Biochemist: What surface does the binder cover on this target, an Ig-like domain-containing protein from Acipenseroidei?

Structural biologist: A largely hydrophobic helix near the N-terminus, the loop after it, and neighbouring strands and loops. All structures and binding effects here come from prediction, not measurement.

Biochemist: The target sequence is: MSDFIYLFIYLFIHLGLPCQADIPVDGILNGAVILPPCVIDGVPKRITWSILNNDTYIATIISGSTKVDLRTEFKDRLDLNASNGSLKIKNLQRKDGMNYKVNIISSTKQCNEVVNLQIIERVQIQKIPESGECQFTLKCLVPNHSHFNYVWNRADDPSVRGSTLEVDIRLKKKQSFTCVASNNVTTSTATVTEHCSNTANVDWK

The starting binder, a three-helix miniprotein, is: MSEEEKKIFGYYYKMRKKRMKKYIDILIKLIKKEGISKKEALEFLESLLKEFKENGESKESIEFLEMFIKRIKE

A model of the two together, with the target as the first chain:
Amino acid sequence: MSDFIYLFIYLFIHLGLPCQADIPVDGILNGAVILPPCVIDGVPKRITWSILNNDTYIATIISGSTKVDLRTEFKDRLDLNASNGSLKIKNLQRKDGMNYKVNIISSTKQCNEVVNLQIIERVQIQKIPESGECQFTLKCLVPNHSHFNYVWNRADDPSVRGSTLEVDIRLKKKQSFTCVASNNVTTSTATVTEHCSNTANVDWK
Amino acid sequence: MSEEEKKIFGYYYKMRKKRMKKYIDILIKLIKKEGISKKEALEFLESLLKEFKENGESKESIEFLEMFIKRIKE
């Protein structure tokens, strides 16, 4: 009984299972993303990136030869870093949202990782009018995704945390607002410039 | 290395450590459920760590063992 548990723990660690888990990555539609490689000591001698489902290679470095045009669906969109094995996918498409696998070999060591790429849309700004042209609420949102942190930046004013910004530009007449949506890895920004002209009609309560 | 790559590698390292901690907690629960004492578990893990270092096992596996031992001593 105890011998089986010790063997299980040994094999679990020896096979590197605690270090093998899917890495979630968010990529912005029409943007670019860097898929993280597994970390290995030494200079990589062999790097392969593949689609997990069918094990088809999409980018490789084998015997010093770099290939990034192995699949037509990724033509001219892949950059593979020979120093560390990271894979950049440019001009992201919704169909790029899938699971990828990397294998890296250096000397006598190797590593594997699975990367779960999710394609998300750019952050959007919604304007909600309140009182006339000069008072409104701005709402910042990554569509269909709830795990972003939002910060609003404005020239000459402090940053404001949160997705919602209450705005009053009756005195300024014009102001630009930048929303920065971020999680620990992905940052998406949007900017809007708002004007108002209604100076003669500042209402008192 | 670019600033973008530094940020991604930092995130990867953080996620890997989080996974390792999760597995260590599971394994500690399993060890306790099997009636294995803290002393017995440490003797096993310390012996395994020595073996892994001597055999040149991966740095990730060695790090996992070191974290595991540290957590049990807490």

Would you expect S58M with F64E to destabilise the complex?

Structural biologist: Yes, it is likely destabilised, and no reliable pose emerges. The binder's loop residue S58 has no steady contact, but F64, in helix 3, rests on target I13 and P18. A charge probably suits that greasy patch poorly, though the replacements aren't separated.

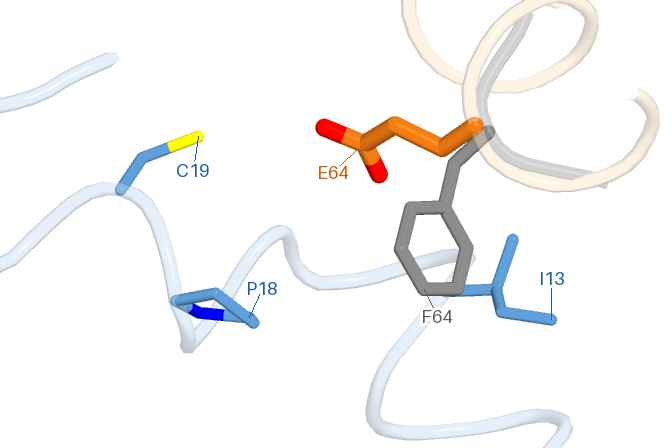
F64E near target I13, P18 and C19, with the old side chain gray, the new one orange and the target's residues blue. Throughout, dashed lines are the polar contacts of just the one model drawn; the text goes by what most predictions agree on, which may be fewer bonds.

Biochemist: Do F9L, K14D, L48E and F64W together weaken binding?

Structural biologist: No, predicted binding looks unaffected. L9 trades target P37 for P36, D14 stays free, E48 adds a hydrogen bond to target H14, and W64 also reaches target F12. Losing E57's bond to H14 and K59's salt bridge to target D41 may offset those gains.

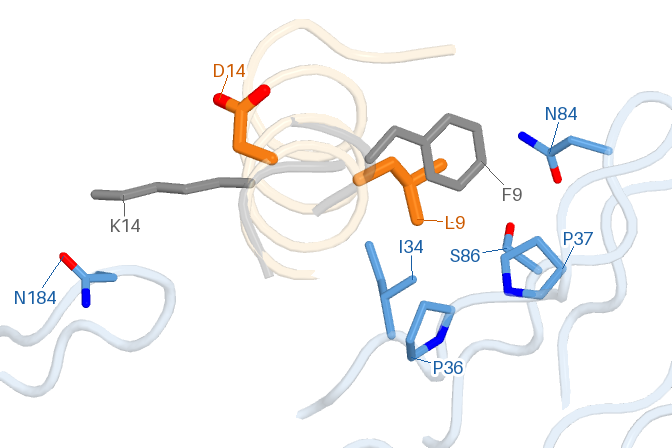
F9L and K14D, with target P36, P37 and S86.

Biochemist: How do L45G and E51N change binding?

Structural biologist: They are predicted to erode it, leaving the pose uncertain. The original residues only graze target I9 and Y10, so contacts explain little. Glycine may loosen the binder's helix 2.

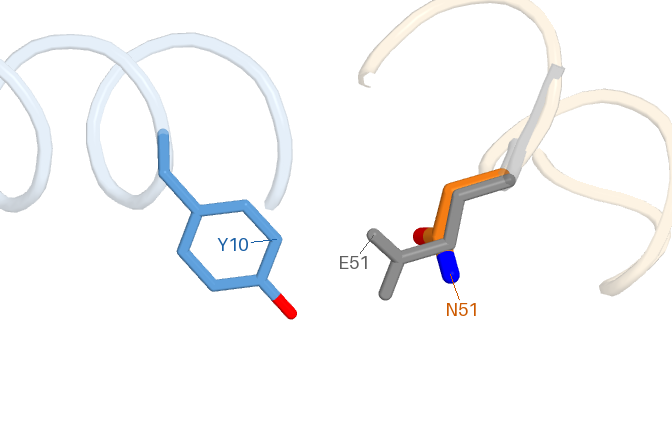
E51N on the earlier design's pose, beside target Y10.

Biochemist: Can the I31L, E60Q mutant out-bind the working design?

Structural biologist: No, it ties in the predictions. Leucine covers target I9 as isoleucine does. Q60 stays against target C19 and adds a hydrogen bond to the backbone of V39, without apparent benefit.

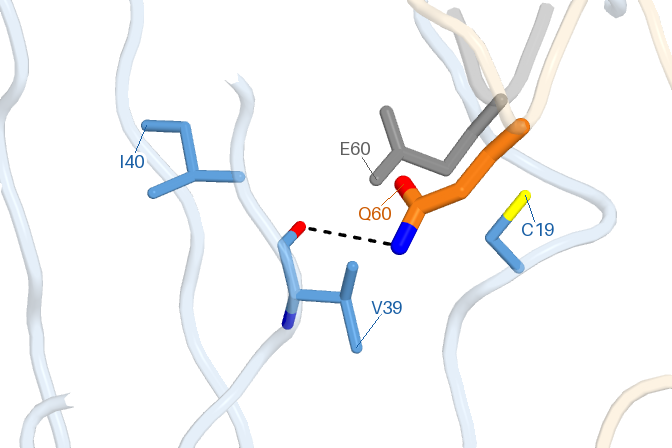
E60Q beside target C19, V39 and I40.

Biochemist: In what direction, if any, would I8A with Y23W move binding?

Structural biologist: Upward, by prediction, so this becomes the working design. In helix 1, position 8 switches from target V185 to I34, and E4 gains a salt bridge to target K88. W23 keeps tyrosine's partners, target F12 and P18. Alanine may let the helix settle closer, or the broader ring may cover more hydrophobic surface.

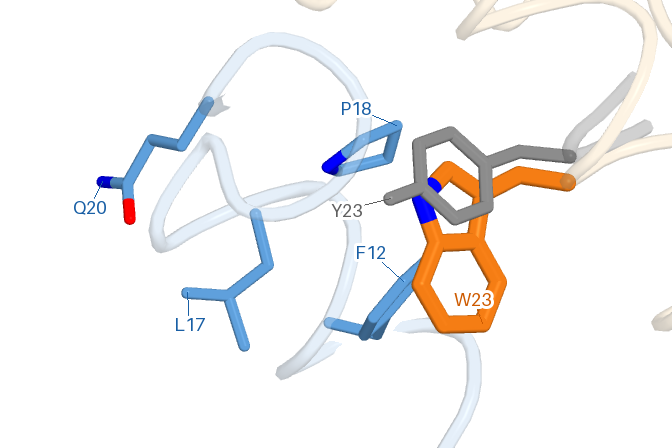
Y23W beside target F12, L17 and P18.

Biochemist: Would you expect K7R with E60I to destabilise the complex?

Structural biologist: Yes, that is the likely effect. Position 7 loses its faint touch on target V185, while I60 still meets target C19. Such small changes don't explain the decline.

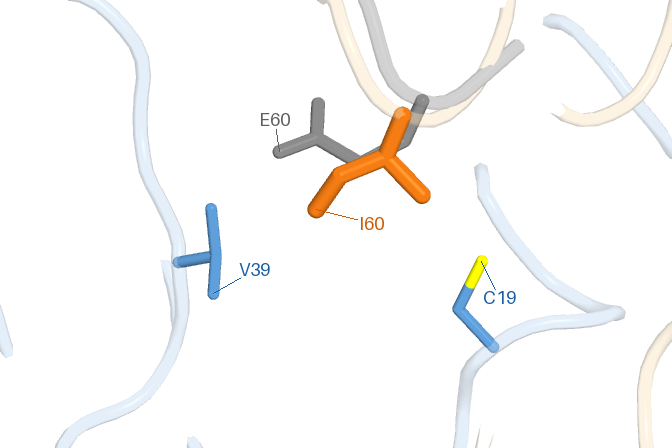
E60I beside target C19 and V39.

Biochemist: Does F9L with W23F weaken binding?

Structural biologist: No, modelled binding holds steady. L9 keeps target P37 but gives up V39 and N84, and F23 still lies on target F12 and P18. Smaller hydrophobic side chains seem tolerable here.

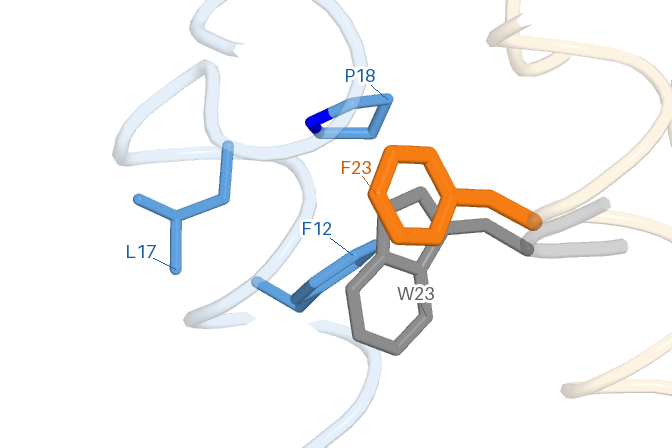
W23F beside target F12, L17 and P18.

Biochemist: What do Y11W and L65Y do to binding?

Structural biologist: They erode it, according to the predictions. W11 keeps target V185 and a hydrogen bond to the backbone of P24, but no longer nestles against I23 and P24. Y65 stays on target I13, while F52 leaves it and E57 loses target H14. The larger rings may crowd their neighbours.

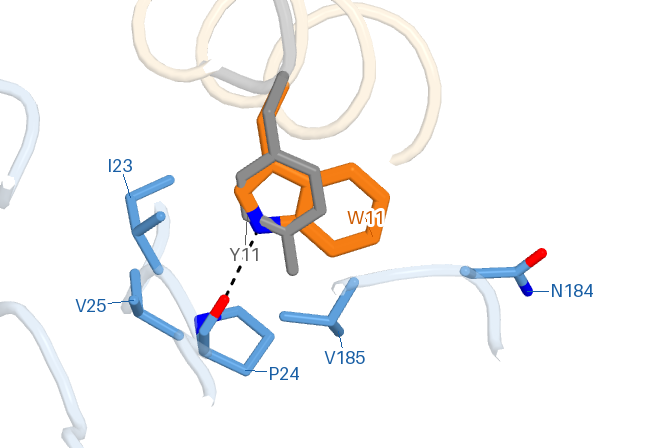
Y11W among target I23, P24 and V185.

Biochemist: Can a mutant with E4L, F9M, M20L and S61N out-bind the working design?

Structural biologist: Yes, by a wide predicted margin, and all four are carried forward. L4 gives up the salt bridge to target K88 but extends from I34 onto V185 and T186, a patch suited to a nonpolar side chain. Nearby, A8 gains a backbone hydrogen bond with target N184. M9 keeps target P37 and N84, and L20 shifts from target C19 to P18. Serine 61 bonds to the backbone of target I13, whereas asparagine's longer amide also reaches that of H14. No replacement can be credited alone.

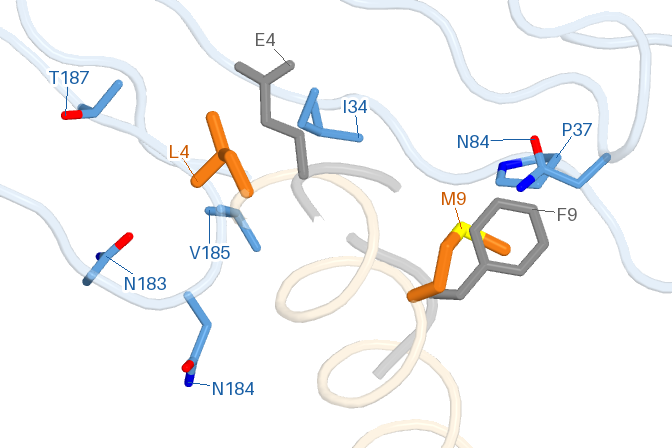
E4L and F9M, with target I34, P37, N84 and V185.

Biochemist: Which way would K7E with F64L move binding?

Structural biologist: Sharply downward, in the models. K7 lies against target N184, which glutamate only brushes. L64 still meets target I13 and P18, but may cover them less fully than a ring. Either could be responsible.

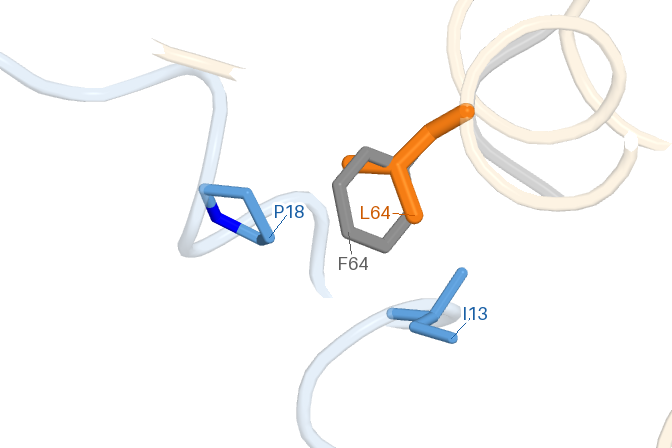
F64L beside target I13 and P18.

Biochemist: Would you expect L4V, Y11E, F44R and F64R to destabilise the complex?

Structural biologist: Yes, it is likely severely destabilised, with no dependable pose. Valine shortens the side chain facing target I34 and V185. Charges displace the rings on target V185, on Y6 and I9, and on I13 and P18, probably a poor match for those nonpolar surfaces.

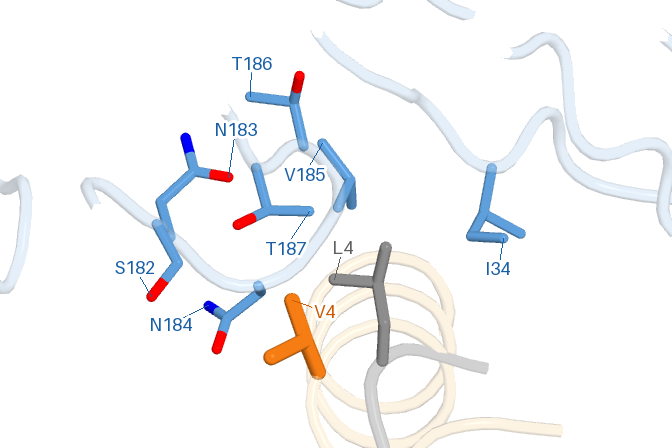
L4V on the earlier design's pose, near target I34, V185 and T186.

Biochemist: Do M15P, I31L, N61S and L65A weaken binding?

Structural biologist: Yes, greatly by prediction, and the binder's placement becomes uncertain. M15 sits on target I23, and proline there could kink helix 1. Positions 61 and 65 both shrink near target I13. I31L, part of an earlier tie, is a less likely cause.

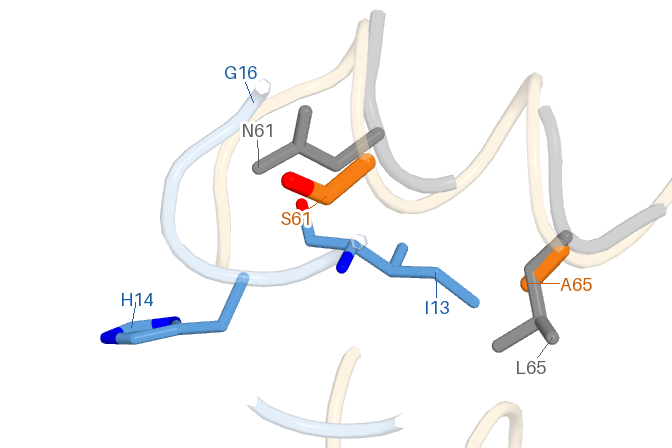
N61S and L65A on the earlier design's pose, near target I13, H14 and G16.

Biochemist: How do Y12A, F52Y, E57K and N61E change binding?

Structural biologist: They are expected to erode it heavily. The binder's Y12 spans target I23, V25, P36 and V185 and hydrogen-bonds to the backbone of I34, whereas alanine retains only P36. Y52 gains a bond to target H14, but K57 loses one. E61, lacking an amide donor, drops the bonds to the target helix's backbone.

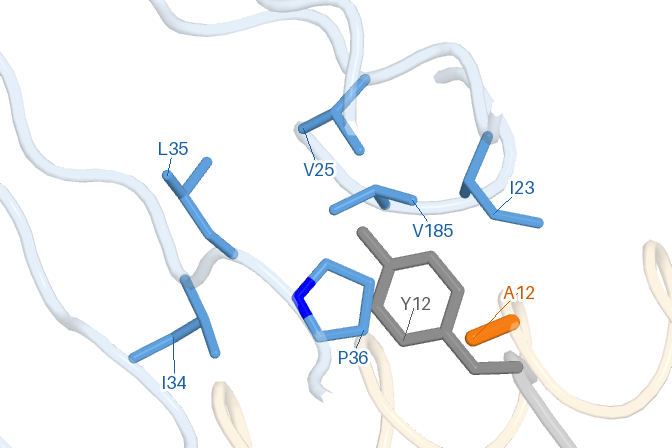
Y12A among target I23, V25, I34, P36 and V185.

Biochemist: Can the L45K, E57H mutant out-bind the working design?

Structural biologist: No, it is predicted to fall far short. H57 still bonds to target H14, and K45 loses only a glancing contact with target I9. However, N61's bonds to the target backbone disappear, which suggests an indirect disturbance.

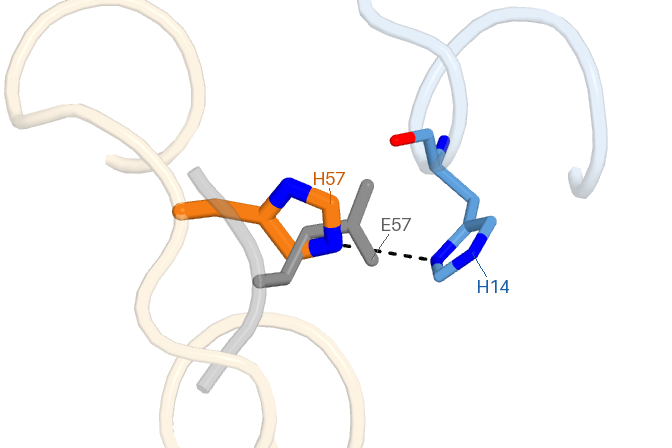
E57H beside target H14, with the old binder laid onto the new pose.

Biochemist: Where would L4E, L27F, I31L and E60L take binding?

Structural biologist: Steeply downward, the predictions say. E4 regains the salt bridge to target K88 but leaves V185 and T186, hinting that nonpolar cover matters more. F27 adds target I9 to its contact with F12, L31 stays on I9, and L60 scarcely reaches target C19.

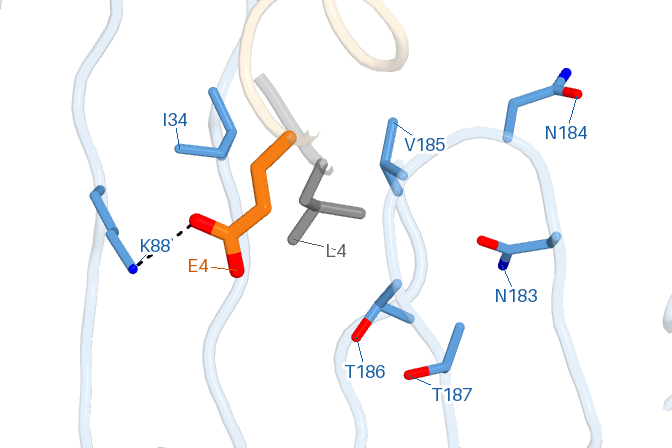
L4E near target I34, K88, V185 and T186.

Biochemist: Would you expect L4F, E5Y, R19K and N61K to destabilise the complex?

Structural biologist: Yes, probably by a lot, and no credible pose remains. Rings at positions 4 and 5 may crowd target I34. Lysines may fail to reproduce the hydrogen bonds from R19 to the backbone of target A21 and from N61 to the target helix.

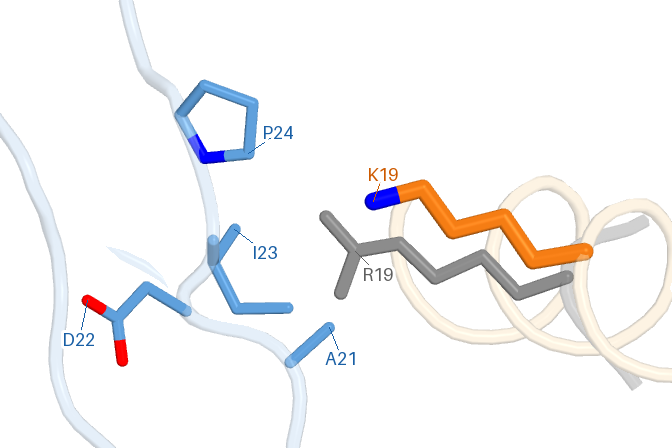
R19K on the earlier design's pose, near target A21 and D22.

Biochemist: Do K18E, W23F, N61S and M67N weaken binding?

Structural biologist: Yes, modelled binding drops substantially. Positions 18 and 67 have no steady target contact before or after, and F23 keeps target F12 and P18. S61 bonds to the backbone of target I13 but not H14, and E57 loses H14 too, so that site is a plausible cause.

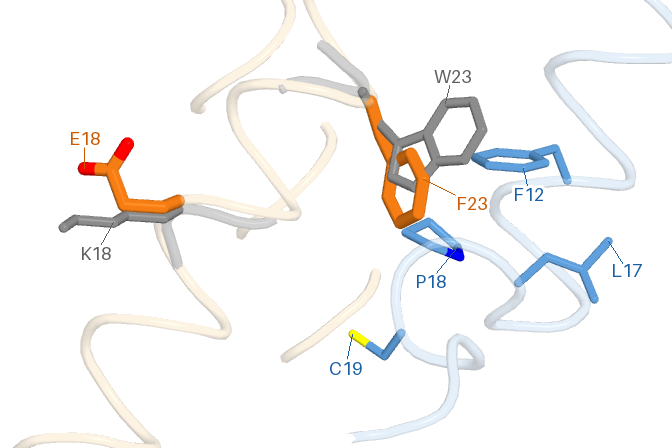
W23F and K18E, with target F12, L17 and P18.

Biochemist: What does L27F with N61S do to binding?

Structural biologist: It erodes predicted binding considerably. F27 spreads from target F12 onto F8 and I9, but I31 loses I9, and L20 and W23 leave target P18, perhaps wedged away. S61 makes no hydrogen bond to the target. Both replacements remain suspects.

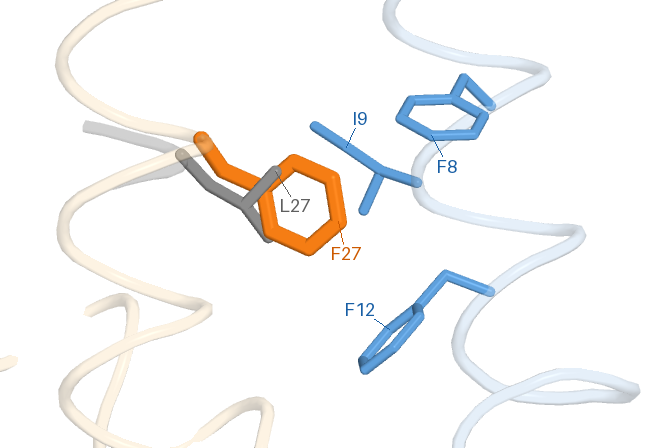
L27F beside target F8, I9 and F12.

Biochemist: Which design comes out best, and what does this target want?

Structural biologist: The one combining E4L, I8A, F9M, M20L, Y23W and S61N, predicted to bind far better than the start: MSELEKKAMGYYYKMRKKRLKKWIDILIKLIKKEGISKKEALEFLESLLKEFKENGESKENIEFLEMFIKRIKE

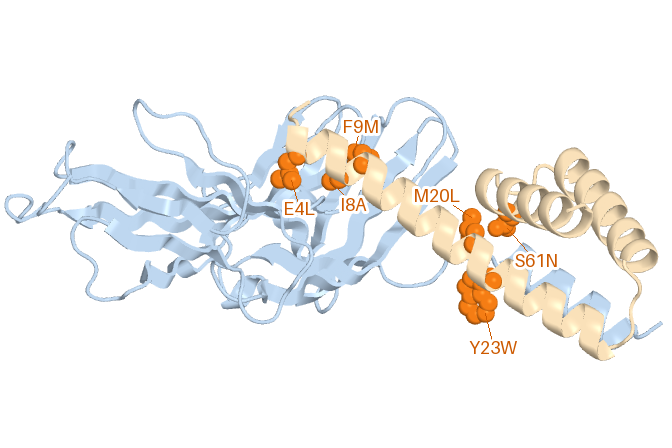
The final complex, with the target pale blue, the binder pale orange and side chains that differ from the start as orange spheres.

The predictions favor hydrophobic cover along the target's N-terminal helix and the following loop, from binder L27, I31, F44 and F52, with aromatic rings at 23 and 64. Around target I34 and V185, they favor leucine at 4, a small residue at 8 and tyrosines at 11 and 12.

They also favor precise polar contacts at the end of the target helix, with binder N61 reaching the backbone of I13 and H14, and E57 bonding to H14. Every mutant that replaces N61 fares far worse, although each carries other replacements.

With the same caveat, they argue against charges on the nonpolar patches, glycine or proline inside the binder's helices, and extra bulk at 27 or 65.